User: An isoleucine on one helix of nucleoside 2-deoxyribosyltransferase has hydrophobic side chains from a 71-residue minibinder gathered around it. How is the interface built?

Target: MKKIYISGKITNNANYKADFEAAELALKIAGFQPVNPAEEHLPDGATWADYMRHDIKLLCDCDAIYMLNGWRESAGAKIEHKLARDLGIEIIYEIKKPVYNTEYRHAQYMKNREEINRKARARYRAKCGIKAIKEAE

Starting binder: MSKKAKEEAIEELRELGLSDEEIERLVKVLENAIKTYSDEELEAILNIVDNVLPDEEFETIINLMRALRKQ

Modelled complex:
Amino acid sequence: MKKIYISGKITNNANYKADFEAAELALKIAGFQPVNPAEEHLPDGATWADYMRHDIKLLCDCDAIYMLNGWRESAGAKIEHKLARDLGIEIIYEIKKPVYNTEYRHAQYMKNREEINRKARARYRAKCGIKAIKEAE
Amino acid sequence: MSKKAKEEAIEELRELGLSDEEIERLVKVLENAIKTYSDEELEAILNIVDNVLPDEEFETIINLMRALRKQ
């Protein structure tokens, strides 16, 4: 299961818990294993650097990083982004889409449903008809 | 009615290659999310799903979620 680290602005962000929680659930829905650093708790007295070291260890065990909007305003998220780039960890950016964009995609699906269904039936027939012959592929 | 739409969405997921176990997990997660979050919150969650999945997989998840909301 692909592990995806959630990165974003925590300090001076009143909504950070909700933002990280939404990303965590979305990653679960998508079939990935989320790593949510906002849920981490270190002993009392832990410094910003202590949290950064802890979070870097979590990131290094992940296959990808998901960058929440506002990450460029976070010193911690910028460190994580540079580390991911330098280590070749896949970087995925949050792109906020208008509500109508989801409805637009549904409308495009309905307009093209015959072609989509034809392709789905063709993939299914190819999978079933060829799979026994090509199972080594 | 809503059971038919749910079964059709599940078949679409199978055609995309999800196992029965993966589909069962997905149904449980979506059912809990529907009970837990407002429509606005769910839309934000689905925007992130859209960011991380190909269009075909995302559309099948949307179809399943719509079927589950009608239950």
């Amino acid at each position: 299961m692909k592990k995806i680290y959630i990165s974003g602005k925590i300090t001076n962000n009143a909504n950070y818990k909700a933002d990280f929680e939404a990303a965590e659930l979305a990653l679960k829905i998508a079939g990935f294993q989320p790593v949510n650093p906002a849920e981490e708790h270190l002993p009392d007295g832990a410094t910003w650097a202590d949290y950064m070291r802890h979070d870097i260890k979590l990131l290094c065990d992940c296959d990808a990083i998901y960058m929440l909007n506002g990450w460029r305003e976070s010193a911690g998220a910028k460190i994580e982004h540079k580390l991911a780039r330098d280590l070749g960890i896949e970087i995925i950016y949050e792109i906020k889409k208008p509500v109508y964009n989801t409805e637009y995609r549904h409308a495009q699906y309905m307009k093209n449903r015959e072609e989509i269904n034809r392709k789905a039936r063709a993939r299914y027939r190819a999978k079933c008809g060829i799979k026994a012959i090509k199972e080594a592929e | 009615m809503s059971k038919k739409a749910k079964e059709e969405a599940i078949e679409e997921l199978r055609e995309l290659g999800l196992s029965d176990e993966e589909i069962e997990r997905l149904v449980k997660v979506l059912e809990n999310a529907i009970k837990t979050y407002s429509d606005e919150e769910l839309e934000a969650i689905l925007n992130i799903v859209d960011n991380v999945l190909p269009d075909e997989e995302f559309e099948t998840i949307i179809n399943l979620m719509r079927a589950l909301r009608k239950q």

Advisor: That residue is target Ile29, met by binder Leu26 and Leu30 from helix 2, Val49 from helix 3 and Ile61 from helix 4. Helix 3 also covers target Ala22 and Ala26, hydrogen-bonds to target Tyr66 and a nearby loop, and forms salt bridges with target Lys97 and Arg105. All structures and outcomes here are computed, with no experimental confirmation. Each mutant is compared with the parent, the best design so far.

User: Does changing binder glutamate 43 to glutamine help or hurt?

Advisor: Neither, in the prediction. Glu43, on helix 3, only grazes target Val99, and glutamine finds no lasting partner. The binder shifts, and its Asp50 trades a salt bridge with target Lys97 for one with Arg113. The parent stays.

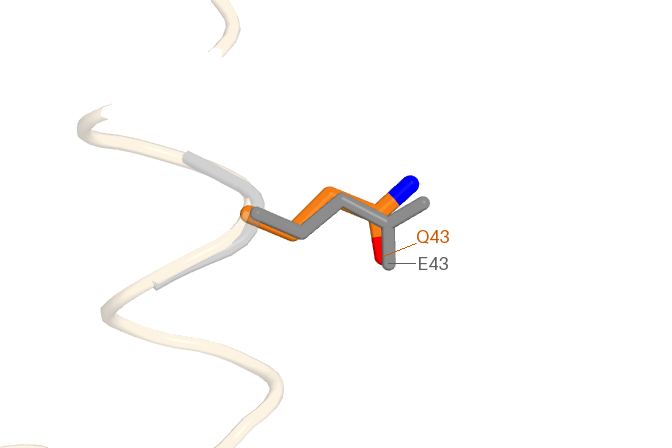
Glutamate 43 (gray) to glutamine (orange), with the old binder overlaid on the new pose and no target residue (otherwise blue) near enough to draw. Here and below, any dashes link polar atoms that lie close in one sampled model; some don't hold up in repeat predictions, and the text doesn't count them.

User: What is glutamate 15 to valine likely to do to binding?

Advisor: Nothing, as modelled. Neither side chain holds a contact with the target from this spot on helix 1, which probably explains the indifference.

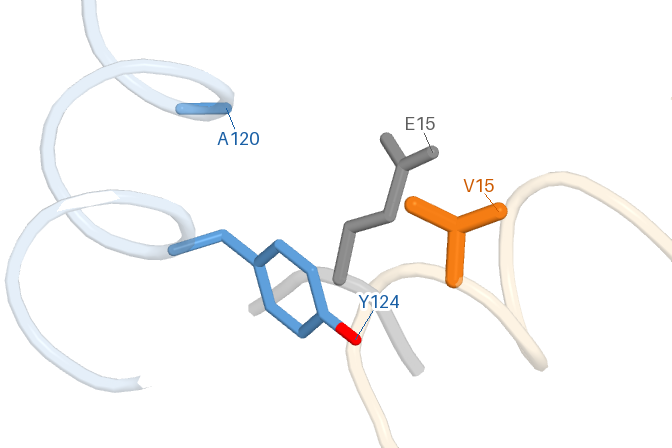
Glutamate 15 to valine, with target Ala120 and Tyr124.

User: Would you expect glutamate 43 to leucine to help the binder engage?

Advisor: No, it is expected to hinder engagement. Leucine brushes target Val99 much as glutamate does, but the binder moves, losing the packing of its Asn51 against target Tyr66 and its Leu53 against target Phe32. Those distant losses may be the cost.

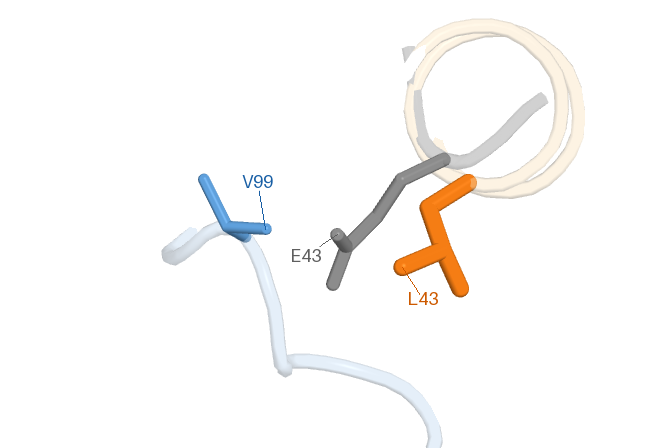
Glutamate 43 to leucine, with target Val99.

User: Is valine 49 to tyrosine a gain-of-affinity substitution?

Advisor: No, predicted affinity falls. Val49, on helix 3, fits against target Ala26 and Ile29, whereas tyrosine lies over Ala22 and Ala26. The binder shifts: its Leu18 and Glu22 reach target Ile29, but its Leu30, Tyr37 and Ile45 all lose packing. The ring seems too large for such closely set helices.

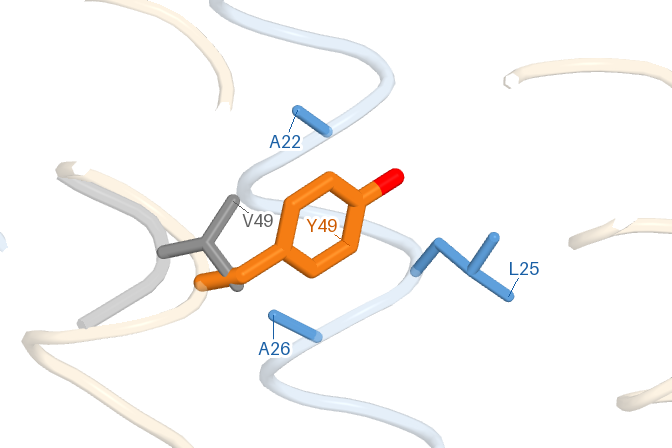
Valine 49 to tyrosine, poses overlaid, with target Ala22, Leu25 and Ala26.

User: Is the arginine 66 to leucine mutant better, worse or the same as the parent?

Advisor: Worse, by prediction. Binder Arg66, on helix 4, rests against target His106 and hydrogen-bonds to it. Leucine keeps only the packing, though that does not establish the missing bond as the cause.

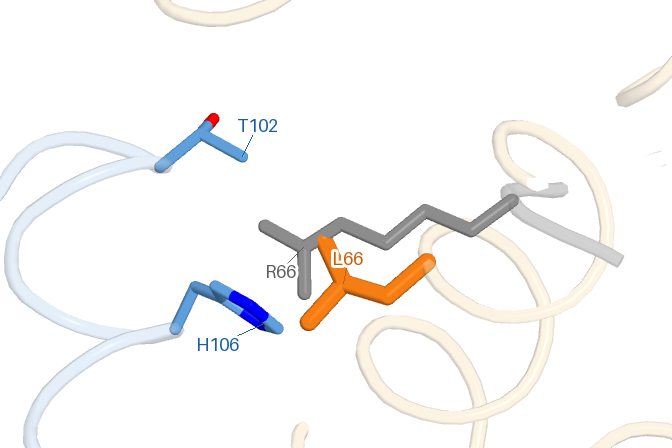
Arginine 66 to leucine, with target Thr102 and His106.

User: Does leucine 30 to phenylalanine help or hurt?

Advisor: It hurts predicted binding badly. Both side chains reach from helix 2 to target Ile29, so the contacts do not explain the drop. A rigid ring may fit poorly where several binder helices converge.

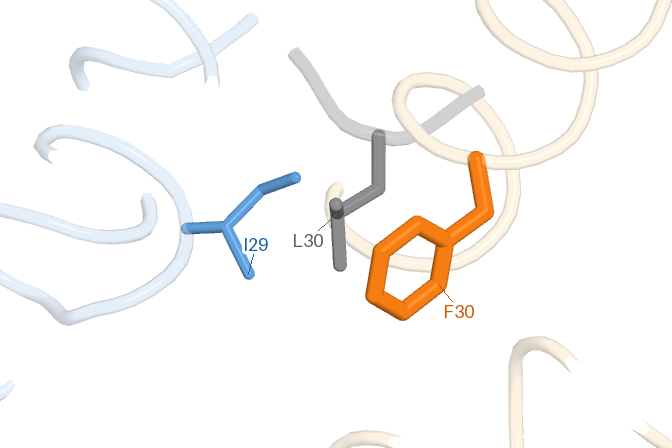
Leucine 30 to phenylalanine, with target Ile29.

User: What is valine 29 to leucine likely to do to binding?

Advisor: Likely enhance it, the prediction says. Binder Val29, on helix 2, scarcely reaches target Leu25 and Ile29, while leucine settles against target Lys28 and Ile29. Its extra length apparently closes a gap, and lysine's hydrocarbon stem is a reasonable partner for a nonpolar group. This mutant becomes the parent.

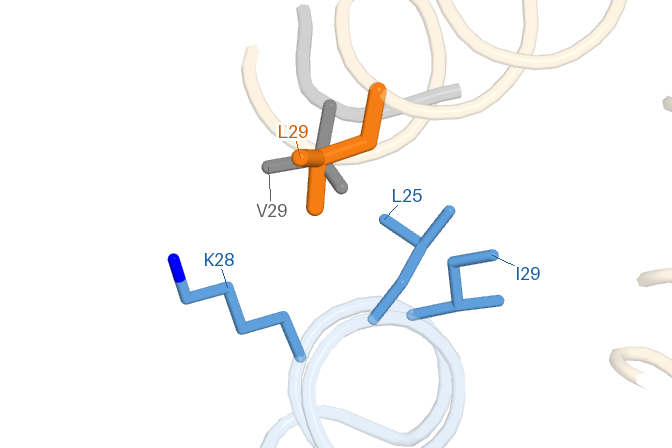
Valine 29 to leucine, with target Leu25, Lys28 and Ile29.

User: Would you expect glutamate 8 to aspartate to help engagement?

Advisor: No, modelled engagement seems unaffected. The shorter acid on helix 1 gives up a salt bridge to target Arg113, and binder Glu43 parts from target Tyr100. Neither contact appears to contribute much.

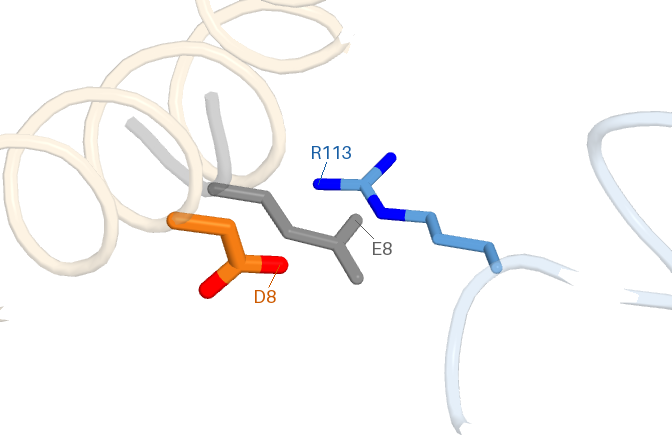
Glutamate 8 to aspartate, with target Arg113.

User: Does valine 49 to tryptophan bring a gain in affinity?

Advisor: No, it reduces computed affinity. Tryptophan leans on target Ala22 and hydrogen-bonds to its backbone, but abandons valine's contacts with target Ala26 and Ile29, and the binder sits differently. As with tyrosine, bulk here seems to displace the binder.

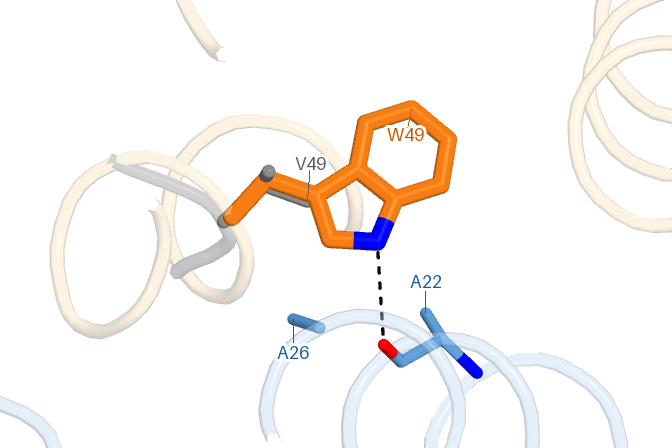
Valine 49 to tryptophan, poses overlaid, with target Ala22 and Ala26.

User: Is arginine 66 to tyrosine better, worse or the same as the parent?

Advisor: About the same, as predicted. In this parent, binder Arg66 hydrogen-bonds to target Thr102, pairs with Glu103 and touches His106. Tyrosine drops the polar bonds and lies against target Glu103 and His106, suggesting those bonds are dispensable. Arginine stays.

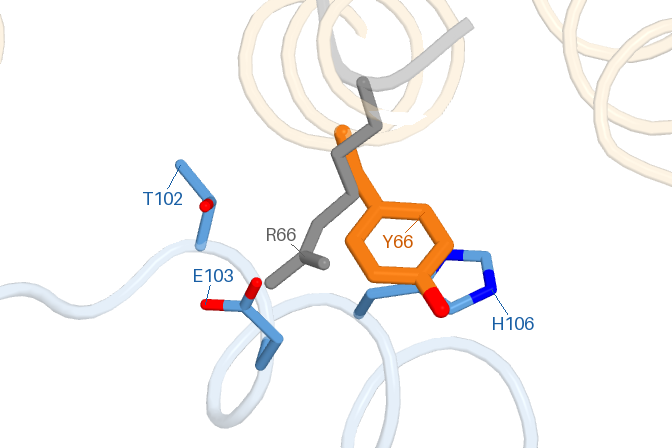
Arginine 66 to tyrosine, with target Thr102, Glu103 and His106.

User: Does phenylalanine 58 to methionine help or hurt?

Advisor: It hurts, by a large predicted margin. Phe58, on helix 4, presses against target Tyr100 and Arg105 in this parent, while methionine keeps no stable target contact. Binder Asn51 and Leu53 also lose their packing with target Tyr66 and Phe32, so the ring may brace the surrounding interface.

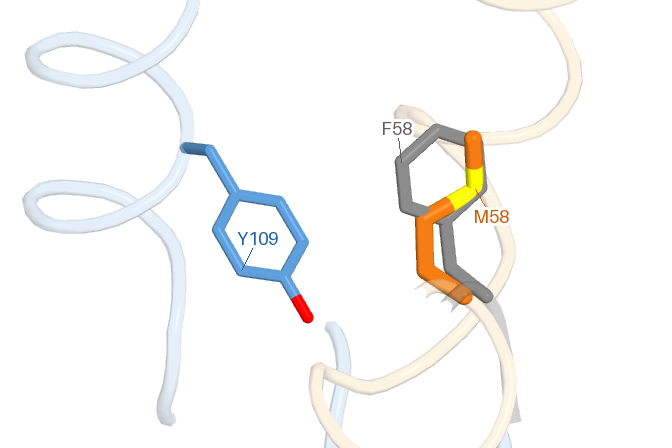
Phenylalanine 58 to methionine, poses overlaid, with target Tyr109.

User: What is glutamate 59 to phenylalanine likely to do?

Advisor: It is predicted to enhance binding. Glu59, on helix 4, meets only target Tyr109, whereas phenylalanine spreads across Thr102, Arg105, His106 and Tyr109. A flat ring plausibly suits these aromatic neighbours and the arginine's long stem. The binder shifts, bringing its Glu12 and Glu15 to target Arg113 and its Glu56 to target Tyr109. The new parent carries both Leu29 and Phe59.

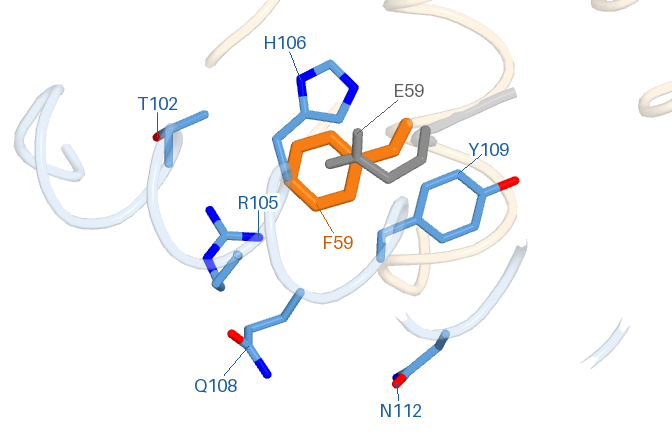
Glutamate 59 to phenylalanine, with target Thr102, Arg105, His106 and Tyr109.

User: Would you expect arginine 66 to aspartate to help engagement?

Advisor: No, it looks unchanged in the prediction. Aspartate loses the hydrogen bond to target His106 and gains no regular partner. Since both aspartate and tyrosine are tolerated, lost bonding is a poor explanation for leucine's result, although the parents differ.

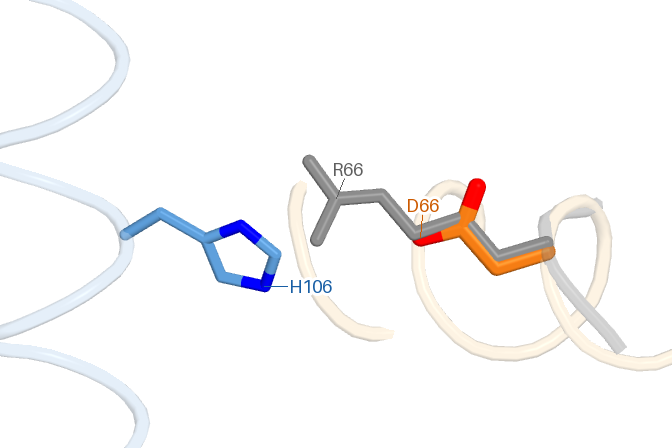
Arginine 66 to aspartate, with target His106.

User: Is leucine 30 to lysine a gain-of-affinity substitution?

Advisor: No, predicted affinity drops sharply. Lysine still touches target Ile29 and even hydrogen-bonds to its backbone. Nearby packing grows, while binder Glu15 loses its salt bridge to target Arg113. These changes hardly explain so large a fall, but placing a charge among hydrophobic side chains might.

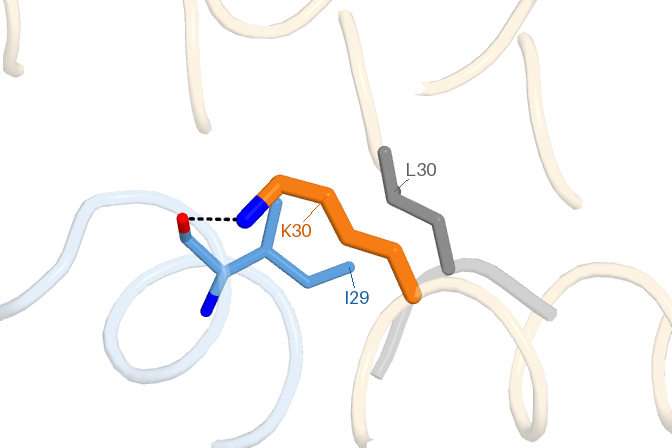
Leucine 30 to lysine, with target Ile29.

User: Is the glutamate 12 to tyrosine mutant better, worse or the same?

Advisor: Much the same, as computed. On helix 1, tyrosine stays against target Arg113 but exchanges the salt bridge for a hydrogen bond to target Asn117, and binder Glu56 leaves target Tyr109. The trade seems even, and the parent keeps Glu12.

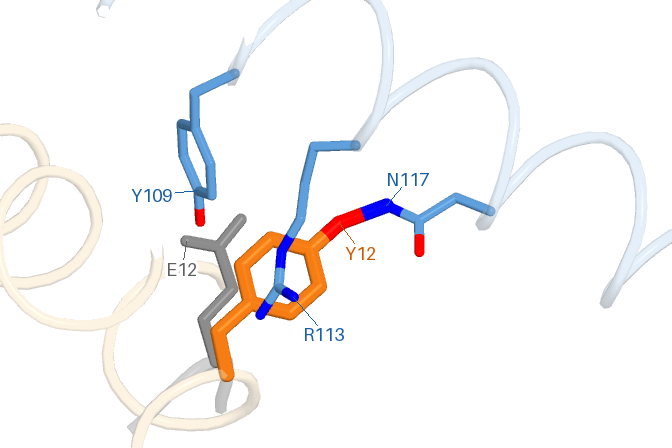
Glutamate 12 to tyrosine, with target Tyr109, Arg113 and Asn117.

User: Does asparagine 51 to methionine help or hurt?

Advisor: It is predicted to hurt severely. Asn51, on helix 3, hydrogen-bonds to target Tyr66 and the backbone of Ile95. Methionine merely rests on target Glu94 and Ile95, and binder Asn47 loses its own bonds to the target backbone at Ile95 and Lys97. The small amide probably anchors a polar network that methionine cannot sustain.

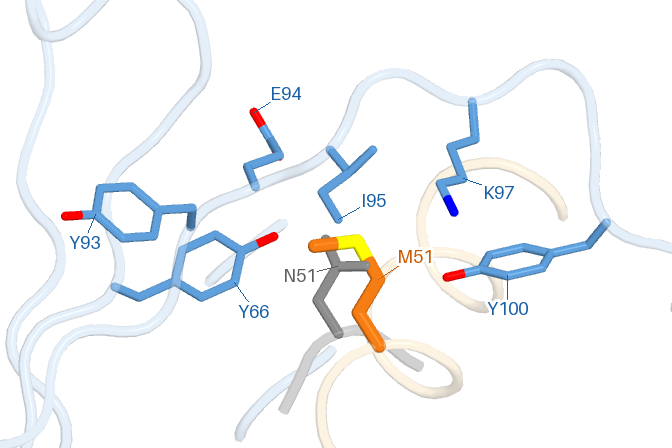
Asparagine 51 to methionine, with target Tyr66, Glu94, Ile95 and Lys97.

User: What is leucine 26 to glycine likely to do to binding?

Advisor: Diminish it, according to the prediction. Binder Leu26 helps cover target Ile29, and glycine has no side chain to take over. Its flexibility may also loosen helix 2.

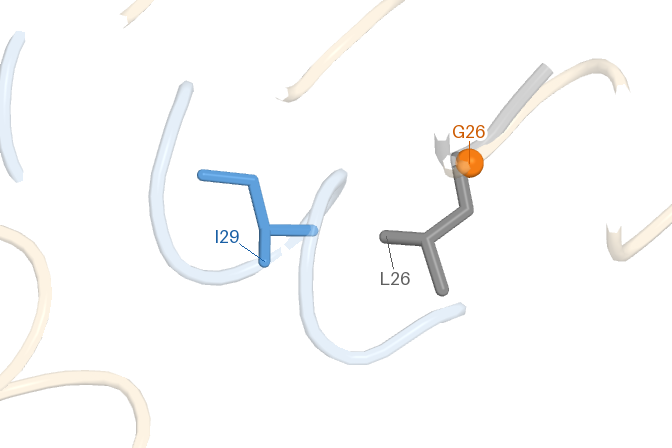
Leucine 26 to glycine, with target Ile29.

User: Would you expect phenylalanine 59 to methionine to help engagement?

Advisor: No, modelled engagement weakens. Methionine retains target Arg105, His106 and Tyr109 but lets go of Thr102, which binder Glu43 picks up. Binder Glu12 and Glu15 leave target Arg113, and binder Asn47 loses its bond to the target backbone at Lys97. A ring seems to seat this helix better than either flexible chain, methionine or glutamate.

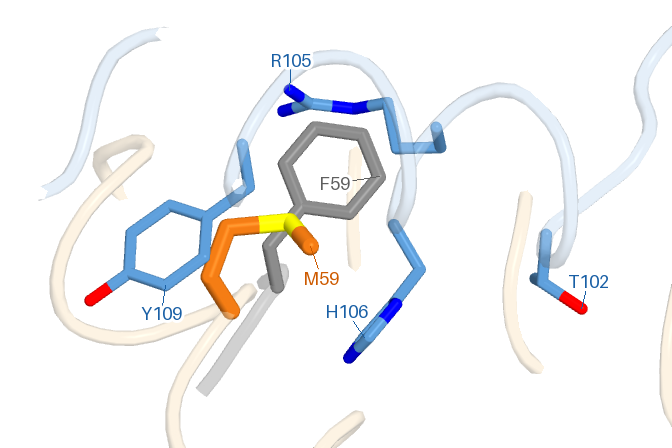
Phenylalanine 59 to methionine, with target Thr102, Arg105, His106 and Tyr109.

User: Is aspartate 50 to glutamate a gain-of-affinity substitution?

Advisor: No, it lowers predicted affinity. Asp50, on helix 3, forms salt bridges with both target Lys97 and Arg105, but glutamate keeps only Arg105. Binder Phe59 also loses target Thr102, and helix 1 gives up contacts with target Arg113. With the charge unchanged, the added length is the likely problem.

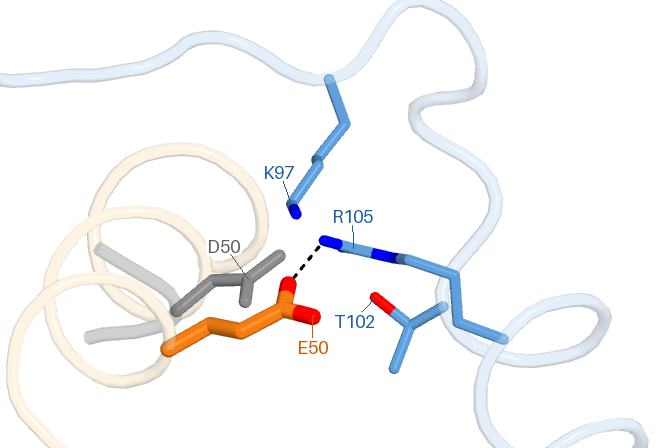
Aspartate 50 to glutamate, with target Lys97, Thr102 and Arg105.

User: Which design comes out best overall?

Advisor: The one carrying valine 29 to leucine and glutamate 59 to phenylalanine. It is predicted to bind better than the starting design, and its interface is modelled with confidence.

Final binder: MSKKAKEEAIEELRELGLSDEEIERLVKLLENAIKTYSDEELEAILNIVDNVLPDEEFFTIINLMRALRKQ

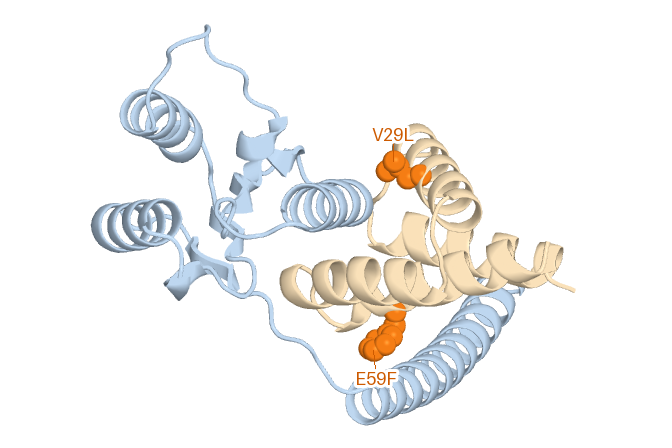
The final complex, with the target pale blue, the binder pale orange, and binder Leu29 and Phe59 as orange spheres.

User: What does this target want from a binder?

Advisor: The predictions favor aliphatic side chains around target Ile29, with leucine at binder positions 26, 29 and 30 and a compact valine at 49. They disfavor large rings at 30 or 49, lysine at 30 and glycine at 26.

Beside target Tyr66 and the Ile95 to Lys97 loop, they favor short polar groups: binder Asn51, accompanied by Asn47, for hydrogen bonds, and Asp50 between target Lys97 and Arg105. On helix 4 they favor phenylalanine at 58, possibly as a brace, and at 59, facing the target helix from Thr102 to Tyr109.

Binder positions 8, 12, 15, 43 and 66 are more forgiving, although leucine fares worse at the last two. At the heart of the interface, the predictions argue against methionine in place of Asn51, Phe58 or Phe59, and even against lengthening Asp50 to glutamate.